# Side-chain replacements in a nanobody against a Burkholderia VRR-NUC protein

The target is a VRR-NUC domain-containing protein from Burkholderia.

Target sequence: MTKRRAPSVPLEHDEQVAFIKWVRLQYPDLLVWANANGGKRAKRTAILLKLEGVLAGVLDMTVARARGIYHGMYIEMKRRKGGSVSDEQKSMIAALRKEGYHCVVAKGWEEAAQRLREYMELGEPIYGKADIQTV

Starting nanobody, numbered sequentially along the chain: EVQLVESGGGLVQPGGSLRLSCTTSTSLSLVLANGWYRQAPGKQRELVASILSNGRTAYADSMKGRFTISRDNARNTVFLEMNNLTTEDTAVYYCNAAVEQGDADQRNYWGQGTQVTVSS

Predicted starting complex, target first:
Amino acid sequence: MTKRRAPSVPLEHDEQVAFIKWVRLQYPDLLVWANANGGKRAKRTAILLKLEGVLAGVLDMTVARARGIYHGMYIEMKRRKGGSVSDEQKSMIAALRKEGYHCVVAKGWEEAAQRLREYMELGEPIYGKADIQTV
Amino acid sequence: EVQLVESGGGLVQPGGSLRLSCTTSTSLSLVLANGWYRQAPGKQRELVASILSNGRTAYADSMKGRFTISRDNARNTVFLEMNNLTTEDTAVYYCNAAVEQGDADQRNYWGQGTQVTVSS
């Protein structure tokens, strides 16, 4: 018995891989990295992750470039459909914004790419050099 | 879609003053931060002044003491008072608003710009 499957929405992982590949080509000198947030489930407990400094709700990626009023950018990647922002992520976003970071939630890699381009267009920061600003 | 409209630009002599206005199509209660930027011919866009929803302000060093940013929530308008203008202040001035979106996202919106020309 065969059953026609509905078209699938790309996984969040697939979206993030596509975005990172695009970033490396489009902005080869920009420091963008994925935050390690406990994606491996085997042999890790909440207690061990907390002792290692893992925080609930940390966004998926960091952009290490100050633009405009912001010290840097955090990007949360979601699937094009079905993704939602957890309470832990909402709390983290609020805290990061208070510290002067730009935080976006992007549904798919193309939206993330658009949001990064918009961020880069914010212009030179008030407080730092044009290239890279350390915390 | 949020729209921003700048006004108040024009021609002014050195030492003069102008007040720029930026009216938003949404309530400022949804706006996390506002900024005034400027871009002179052949130069990169630069941040001039910013104001957060809690009223906290910041200015680029060269604008301190001459420029004042403020918000009028009742009018959905952000202002830039510019005093003691010099020819180096000649630029197109843009307002920017960081607006909270659904699902805890935020997005920056830009106006079309208003020309400020300082010339004798």

All structures and binding effects here are computed rather than measured, and may be mistaken.

## Round 1: D105W + N108Y

With D105W + N108Y, the binder likely ranks alongside the starting design, which remains the baseline. Binder D105 forms a salt bridge with target R115 and a hydrogen bond to the backbone of target V105, but lies near the target's negatively charged E111. Tryptophan exchanges these interactions for packing against target V105, A106 and K107. Binder Y108 keeps the asparagine's contact with target L122 and adds H102 and E118. The pose shifts, and the added packing may simply offset the lost polar bonds.

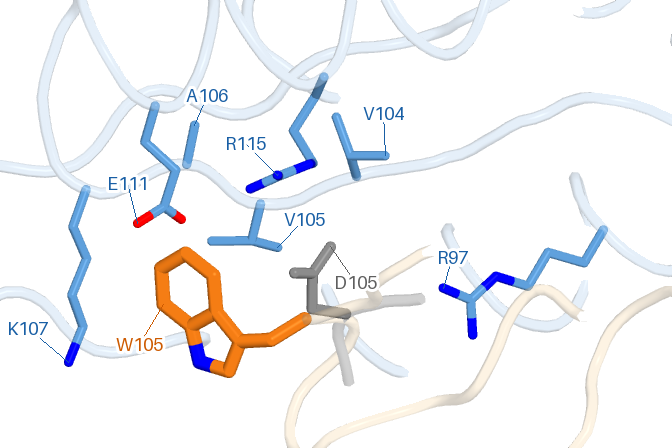
D105W with target R97, V105, K107, E111 and R115; the old side chain is gray, the new one orange and target residues blue. In every panel, a dashed line is a polar contact in that particular model; the text counts only contacts that most of the models share.

## Round 2: A58D + Q106E

What happens to predicted binding with A58D + Q106E is that it rises sharply. In CDR3, binder Q106 hydrogen-bonds to target Y70, R97 and H102. Glutamate has nearly the same shape, keeps the bonds to Y70 and H102, and uses its charge to form a salt bridge with R97. In CDR2, position 58 goes from no stable contact to a hydrogen bond with target Y127. Binder E100 also pairs with target R97, and binder N108 bonds to target Y70. Either replacement could contribute, and both enter the baseline.

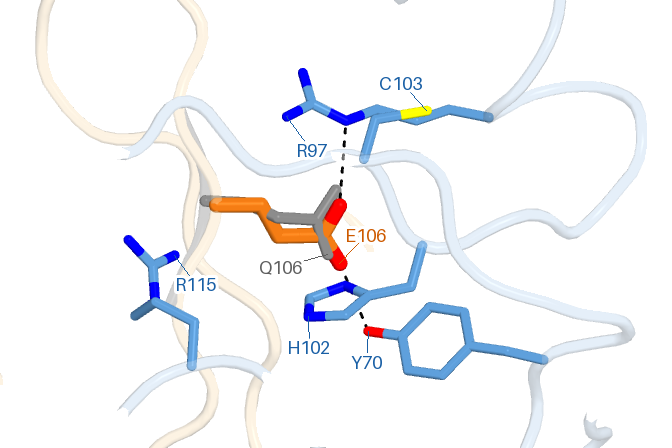
Q106E with target Y70, R97, H102 and R115.

## Round 3: D103F + R107W

Here D103F + R107W lowers predicted binding. Binder position 103 trades contact with target V85 for K90. Binder W107 rests against target R115 as the arginine does, without the like charge. Any relief of repulsion seems outweighed by losses nearby: binder D105 gives up its hydrogen bond and packing with target V105, and binder L32 leaves target R97. The baseline stays.

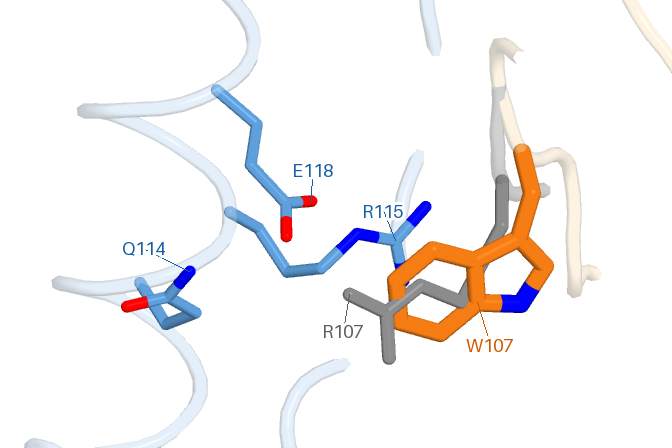
R107W with target Q114, R115 and E118.

## Round 4: A98G + V99I

With A98G + V99I, the binder is predicted to rank above the baseline. Before and after, binder position 98 only grazes target Y70, and position 99 has no lasting contact. Elsewhere, binder A33 and S50 settle against target I69, and binder Y37 bonds to the backbone of target L122, while binder E100 and W110 lose contacts. The pair may act indirectly, by adjusting how the base of CDR3 sits. Both replacements are carried forward.

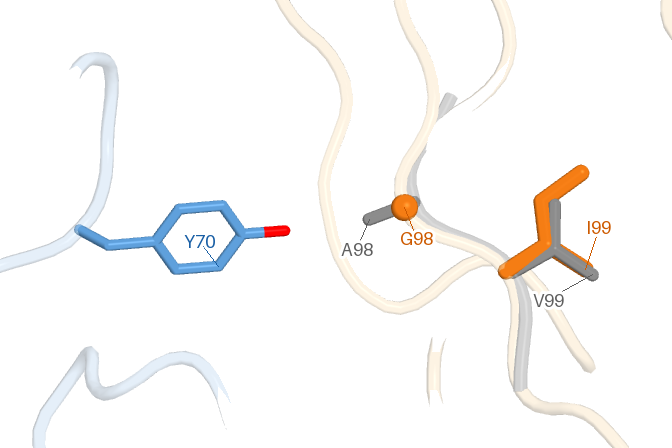
A98G + V99I with target Y70.

## Round 5: I99V + A104P

What I99V + A104P does to modelled binding is to reduce it greatly. Binder position 99 remains out of steady contact. Binder P104 keeps the alanine's backbone hydrogen bond to target R97 and adds packing against target V85, K90 and I93, so the contacts do not explain the drop. Proline may strain the loop, or the isoleucine may matter internally. Neither replacement is kept.

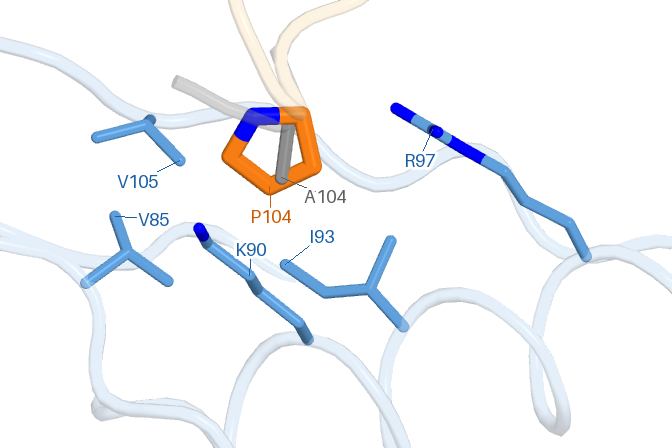
A104P with target V85, K90, I93 and R97.

## Round 6: D103F + D105G

Here D103F + D105G sharply lowers computed binding. Where binder D103 touches target V85, phenylalanine spreads across target K78, G83, S84, V85, V105 and K107. Glycine at binder position 105, however, cannot make the aspartate's side-chain bonds to target R115 and V105. Target R97 also loses its hydrogen bond to binder A104 and its salt bridge to binder E106. Broader packing and new bonds elsewhere apparently cannot replace this network, and the baseline stands.

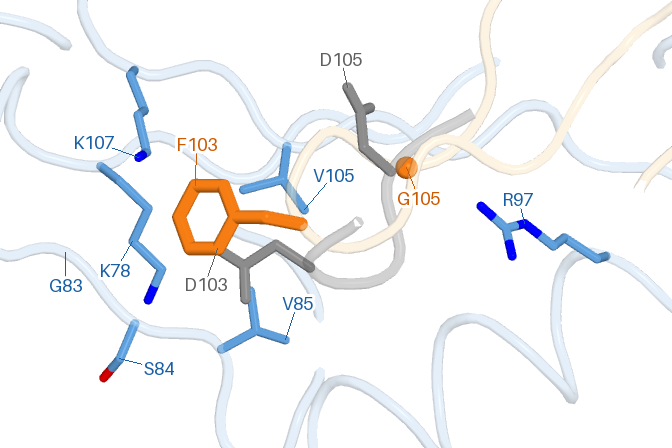
D103F + D105G with target K78, V85, R97, V105 and K107.

## Round 7: G98A + A104P

With G98A + A104P, the binder is expected to rank far below the baseline. Binder P104 touches target K90 and retains the backbone bond to target R97. Binder A98, like the glycine, only brushes target Y70, but the contacts that binder A33 and Y37 gain in round 4 disappear. Proline now appears in two large drops, though each time beside a reversion, so its own share is uncertain. The pair is set aside.

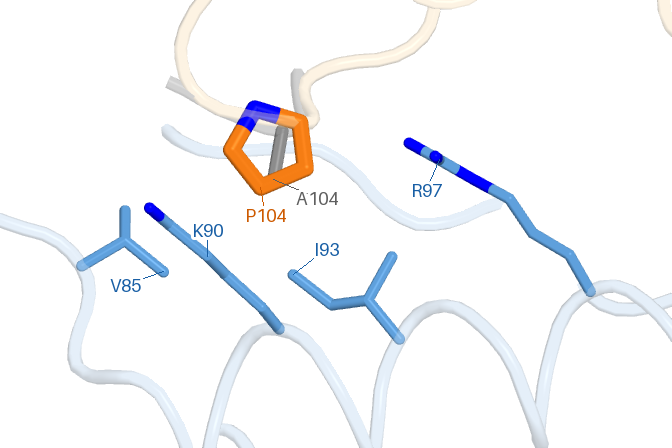
A104P with target V85, K90, I93 and R97.

## Round 8: Y59L + G98L

What happens to predicted binding with Y59L + G98L is that it falls steeply. In the baseline, binder Y59 and G98 make only glancing contact with target I126 and Y70, respectively. The variant cannot be placed reliably on the target, so there are no new contacts to compare. Leucine may crowd the base of CDR3, or removing the tyrosine may unsettle CDR2. The baseline is unchanged.

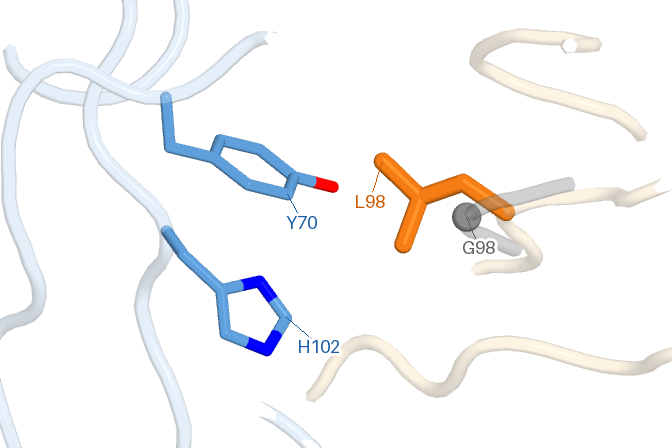
G98L with target Y70 and H102.

## Round 9: D105I + E106S

Here D105I + E106S greatly weakens modelled binding. Two binder carboxylates disappear, and with them their salt bridges to target R115 and R97. Binder I105 finds no stable partner. The short S106 hydrogen-bonds to target R97 and the backbone of C103, but no longer to Y70 or H102. Losing both acids beside two arginines is a plausible cause, and neither replacement is retained.

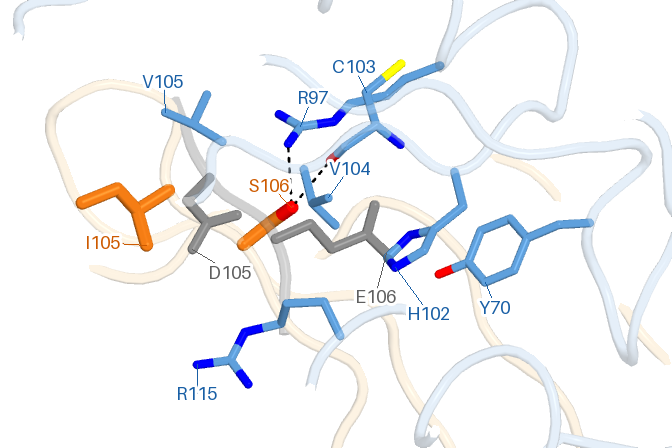
D105I + E106S with target Y70, R97, H102, V105 and R115.

## Round 10: G98A + E106D

With G98A + E106D, the binder's predicted rank is far below the baseline. Binder D106 keeps the salt bridge to target R97 but, one methylene shorter, bonds to the backbone of target C103 instead of Y70 and H102. This suggests that reach matters as well as charge. The contacts gained in round 4 also vanish, so G98A may share the cost. The baseline holds.

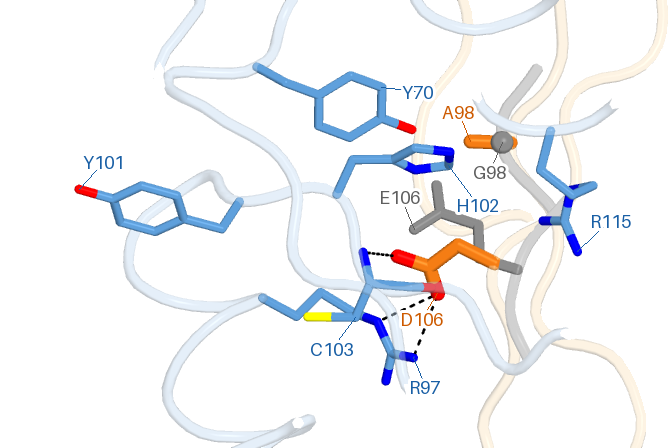
G98A + E106D with target Y70, R97, H102 and C103.

## Round 11: E100G + A104V

The computed effect of E100G + A104V is that binding goes down steeply. Glycine removes binder E100's marginal contact with target R97. Binder V104 keeps the backbone bond to R97 and adds packing against target V85, K90, I93 and V105, but binder D105 loses its hold on target V105. A residue larger than alanine may distort this loop, which would also fit the proline variants. The pair is not kept.

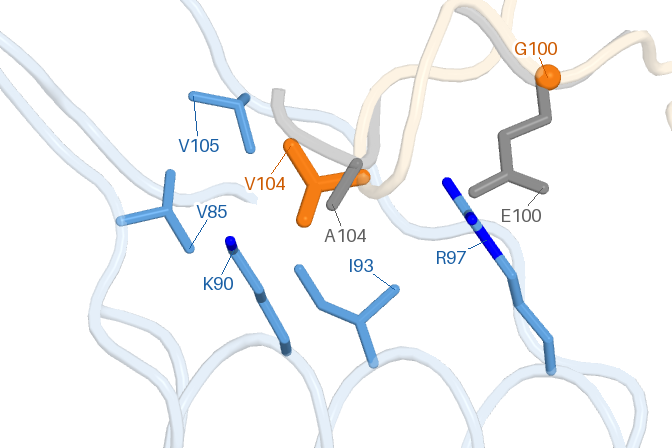
E100G + A104V with target V85, K90, I93, R97 and V105.

## Round 12: S50R + E106M

Here S50R + E106M lowers expected binding. Binder R50 keeps the serine's contact with target I69 and adds a hydrogen bond to its backbone. Binder M106 lies against target Y70, R97 and H102, but lacks the glutamate's side-chain hydrogen bonds and salt bridge. Filling this polar site is apparently not enough, and the baseline stays.

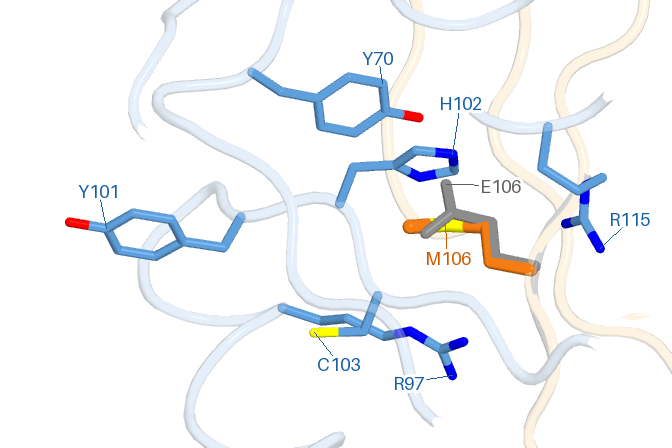
E106M with target Y70, R97, H102 and R115.

## Round 13: S50R + D103T

With S50R + D103T, the binder likely ranks level with the baseline. Binder R50 again bonds to the backbone of target I69 and also reaches target H71, while binder T103 has less contact with target V85 than the aspartate does. Unless the two effects cancel, arginine is tolerated, which points toward E106M as the liability in round 12. Neither replacement is adopted.

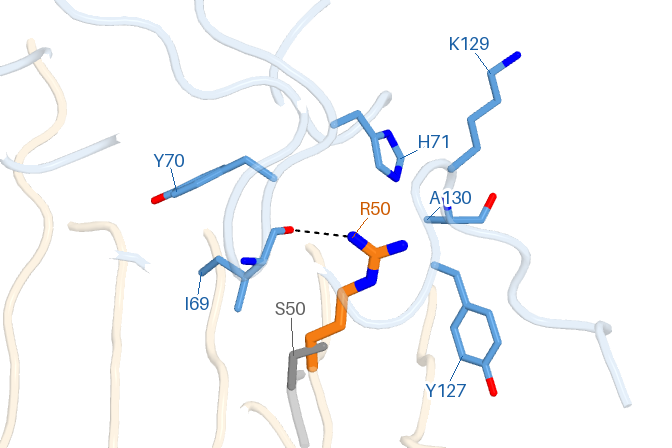
S50R with target I69, Y70, H71 and Y127.

## Round 14: S50N + E106R

What happens to modelled binding with S50N + E106R is that it drops sharply. No trustworthy complex emerges, so any explanation rests on the baseline, where binder S50 touches target I69 and binder E106 pairs with target R97. Arginine would bring a bulky positive group toward R97 and probably repel it, though a cost from S50N cannot be excluded. Both are discarded.

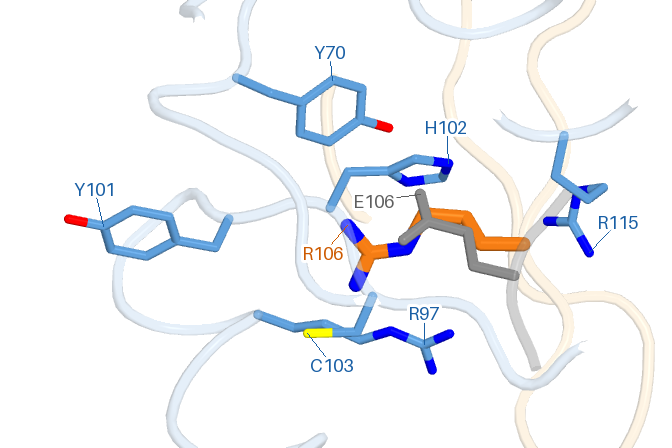
E106R with target Y70, R97, H102 and R115.

## Round 15: A33G + L52K

Here A33G + L52K raises predicted binding. In CDR2, binder L52 only skims target I69, whereas lysine hydrogen-bonds to its backbone. In CDR1, glycine gives up most of binder A33's packing against the same residue. Binder W110 also regains contact with target L122. A long hydrogen-bond donor seems suited to this target loop, and glycine may make room, but their effects are not separated. Both join the baseline.

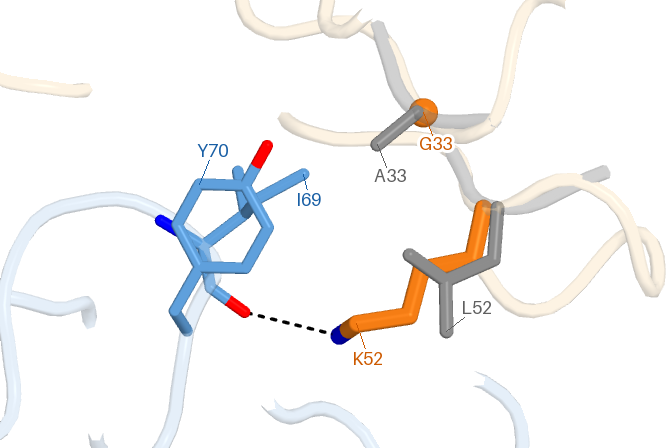
A33G + L52K with target I69 and Y70.

## Round 16: L30R + N54D

With L30R + N54D, the binder is predicted to rank alongside the baseline. Neither position 30 in CDR1 nor position 54 in CDR2 holds a contact with the target before or after, which probably explains why the new charges matter little. The baseline is retained.

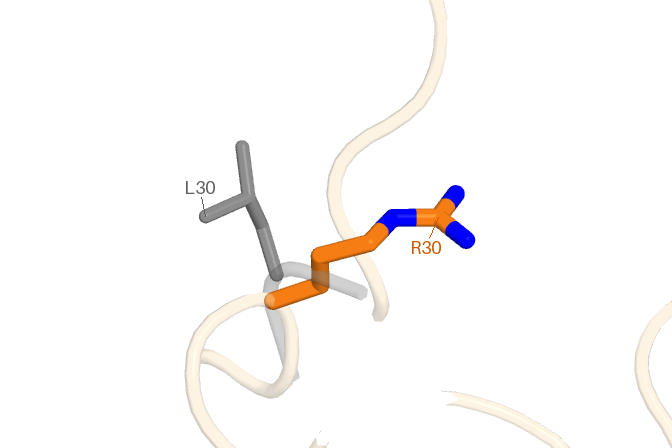
L30R, with no target residue near enough to show.

## Round 17: L28S + N34T

What happens to computed binding with L28S + N34T is that it stays about the same. In CDR1, position 28 has no stable target contact with either side chain, and position 34 only brushes target I69 with either. Both appear peripheral, and the baseline does not change.

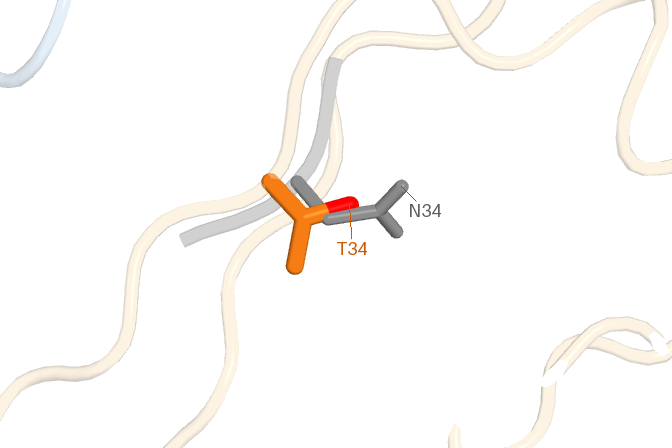
N34T, with no target residue near enough to show.

## The design with A33G + L52K + A58D + A98G + V99I + Q106E

The best design combines the replacements from rounds 2, 4 and 15. It is predicted to bind far better than the starting nanobody, and its interface is modelled with confidence.

Final sequence: EVQLVESGGGLVQPGGSLRLSCTTSTSLSLVLGNGWYRQAPGKQRELVASIKSNGRTDYADSMKGRFTISRDNARNTVFLEMNNLTTEDTAVYYCNAGIEQGDADERNYWGQGTQVTVSS

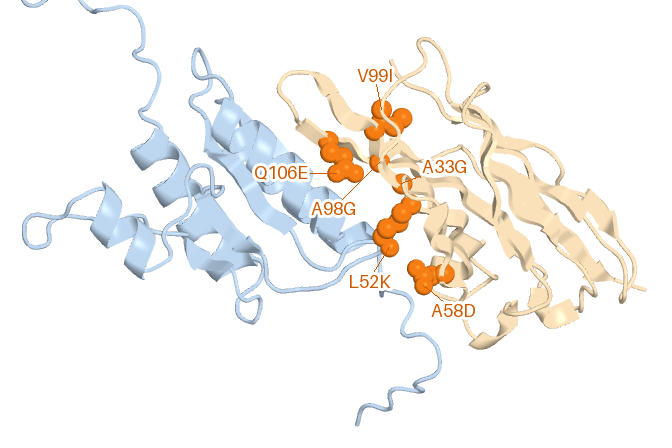
The final complex, with the target pale blue, the binder pale orange and the side chains that differ from the start as orange spheres.

## What this target wants from a binder

The predictions favor an acidic CDR3 facing target R97 and R115. At binder position 106 they prefer glutamate, which has both the charge to pair with target R97 and the reach to bond with Y70 and H102. Binder D105 links target R115 to the backbone of target V105, although a variant with tryptophan there ranks about equally in the starting background. Small residues are favored nearby, with alanine at binder position 104 and glycine at 98, the latter alongside I99.

Around this center, the models favor hydrophobic framework contacts: binder L47 against target G68, I69 and I126, and binder W110 against target L122. Hydrogen bonds to the target backbone complete the interface, from binder Y37 to L122 and from binder K52, introduced together with G33, to I69.

The predictions disfavor variants with a shorter, nonpolar or positive residue at binder position 106, proline or valine at 104, or a larger residue at 98. These preferences are inferred from paired replacements. Across them, extra packing does not improve predicted binding when it comes at the expense of the polar bonds made by binder D105 and E106.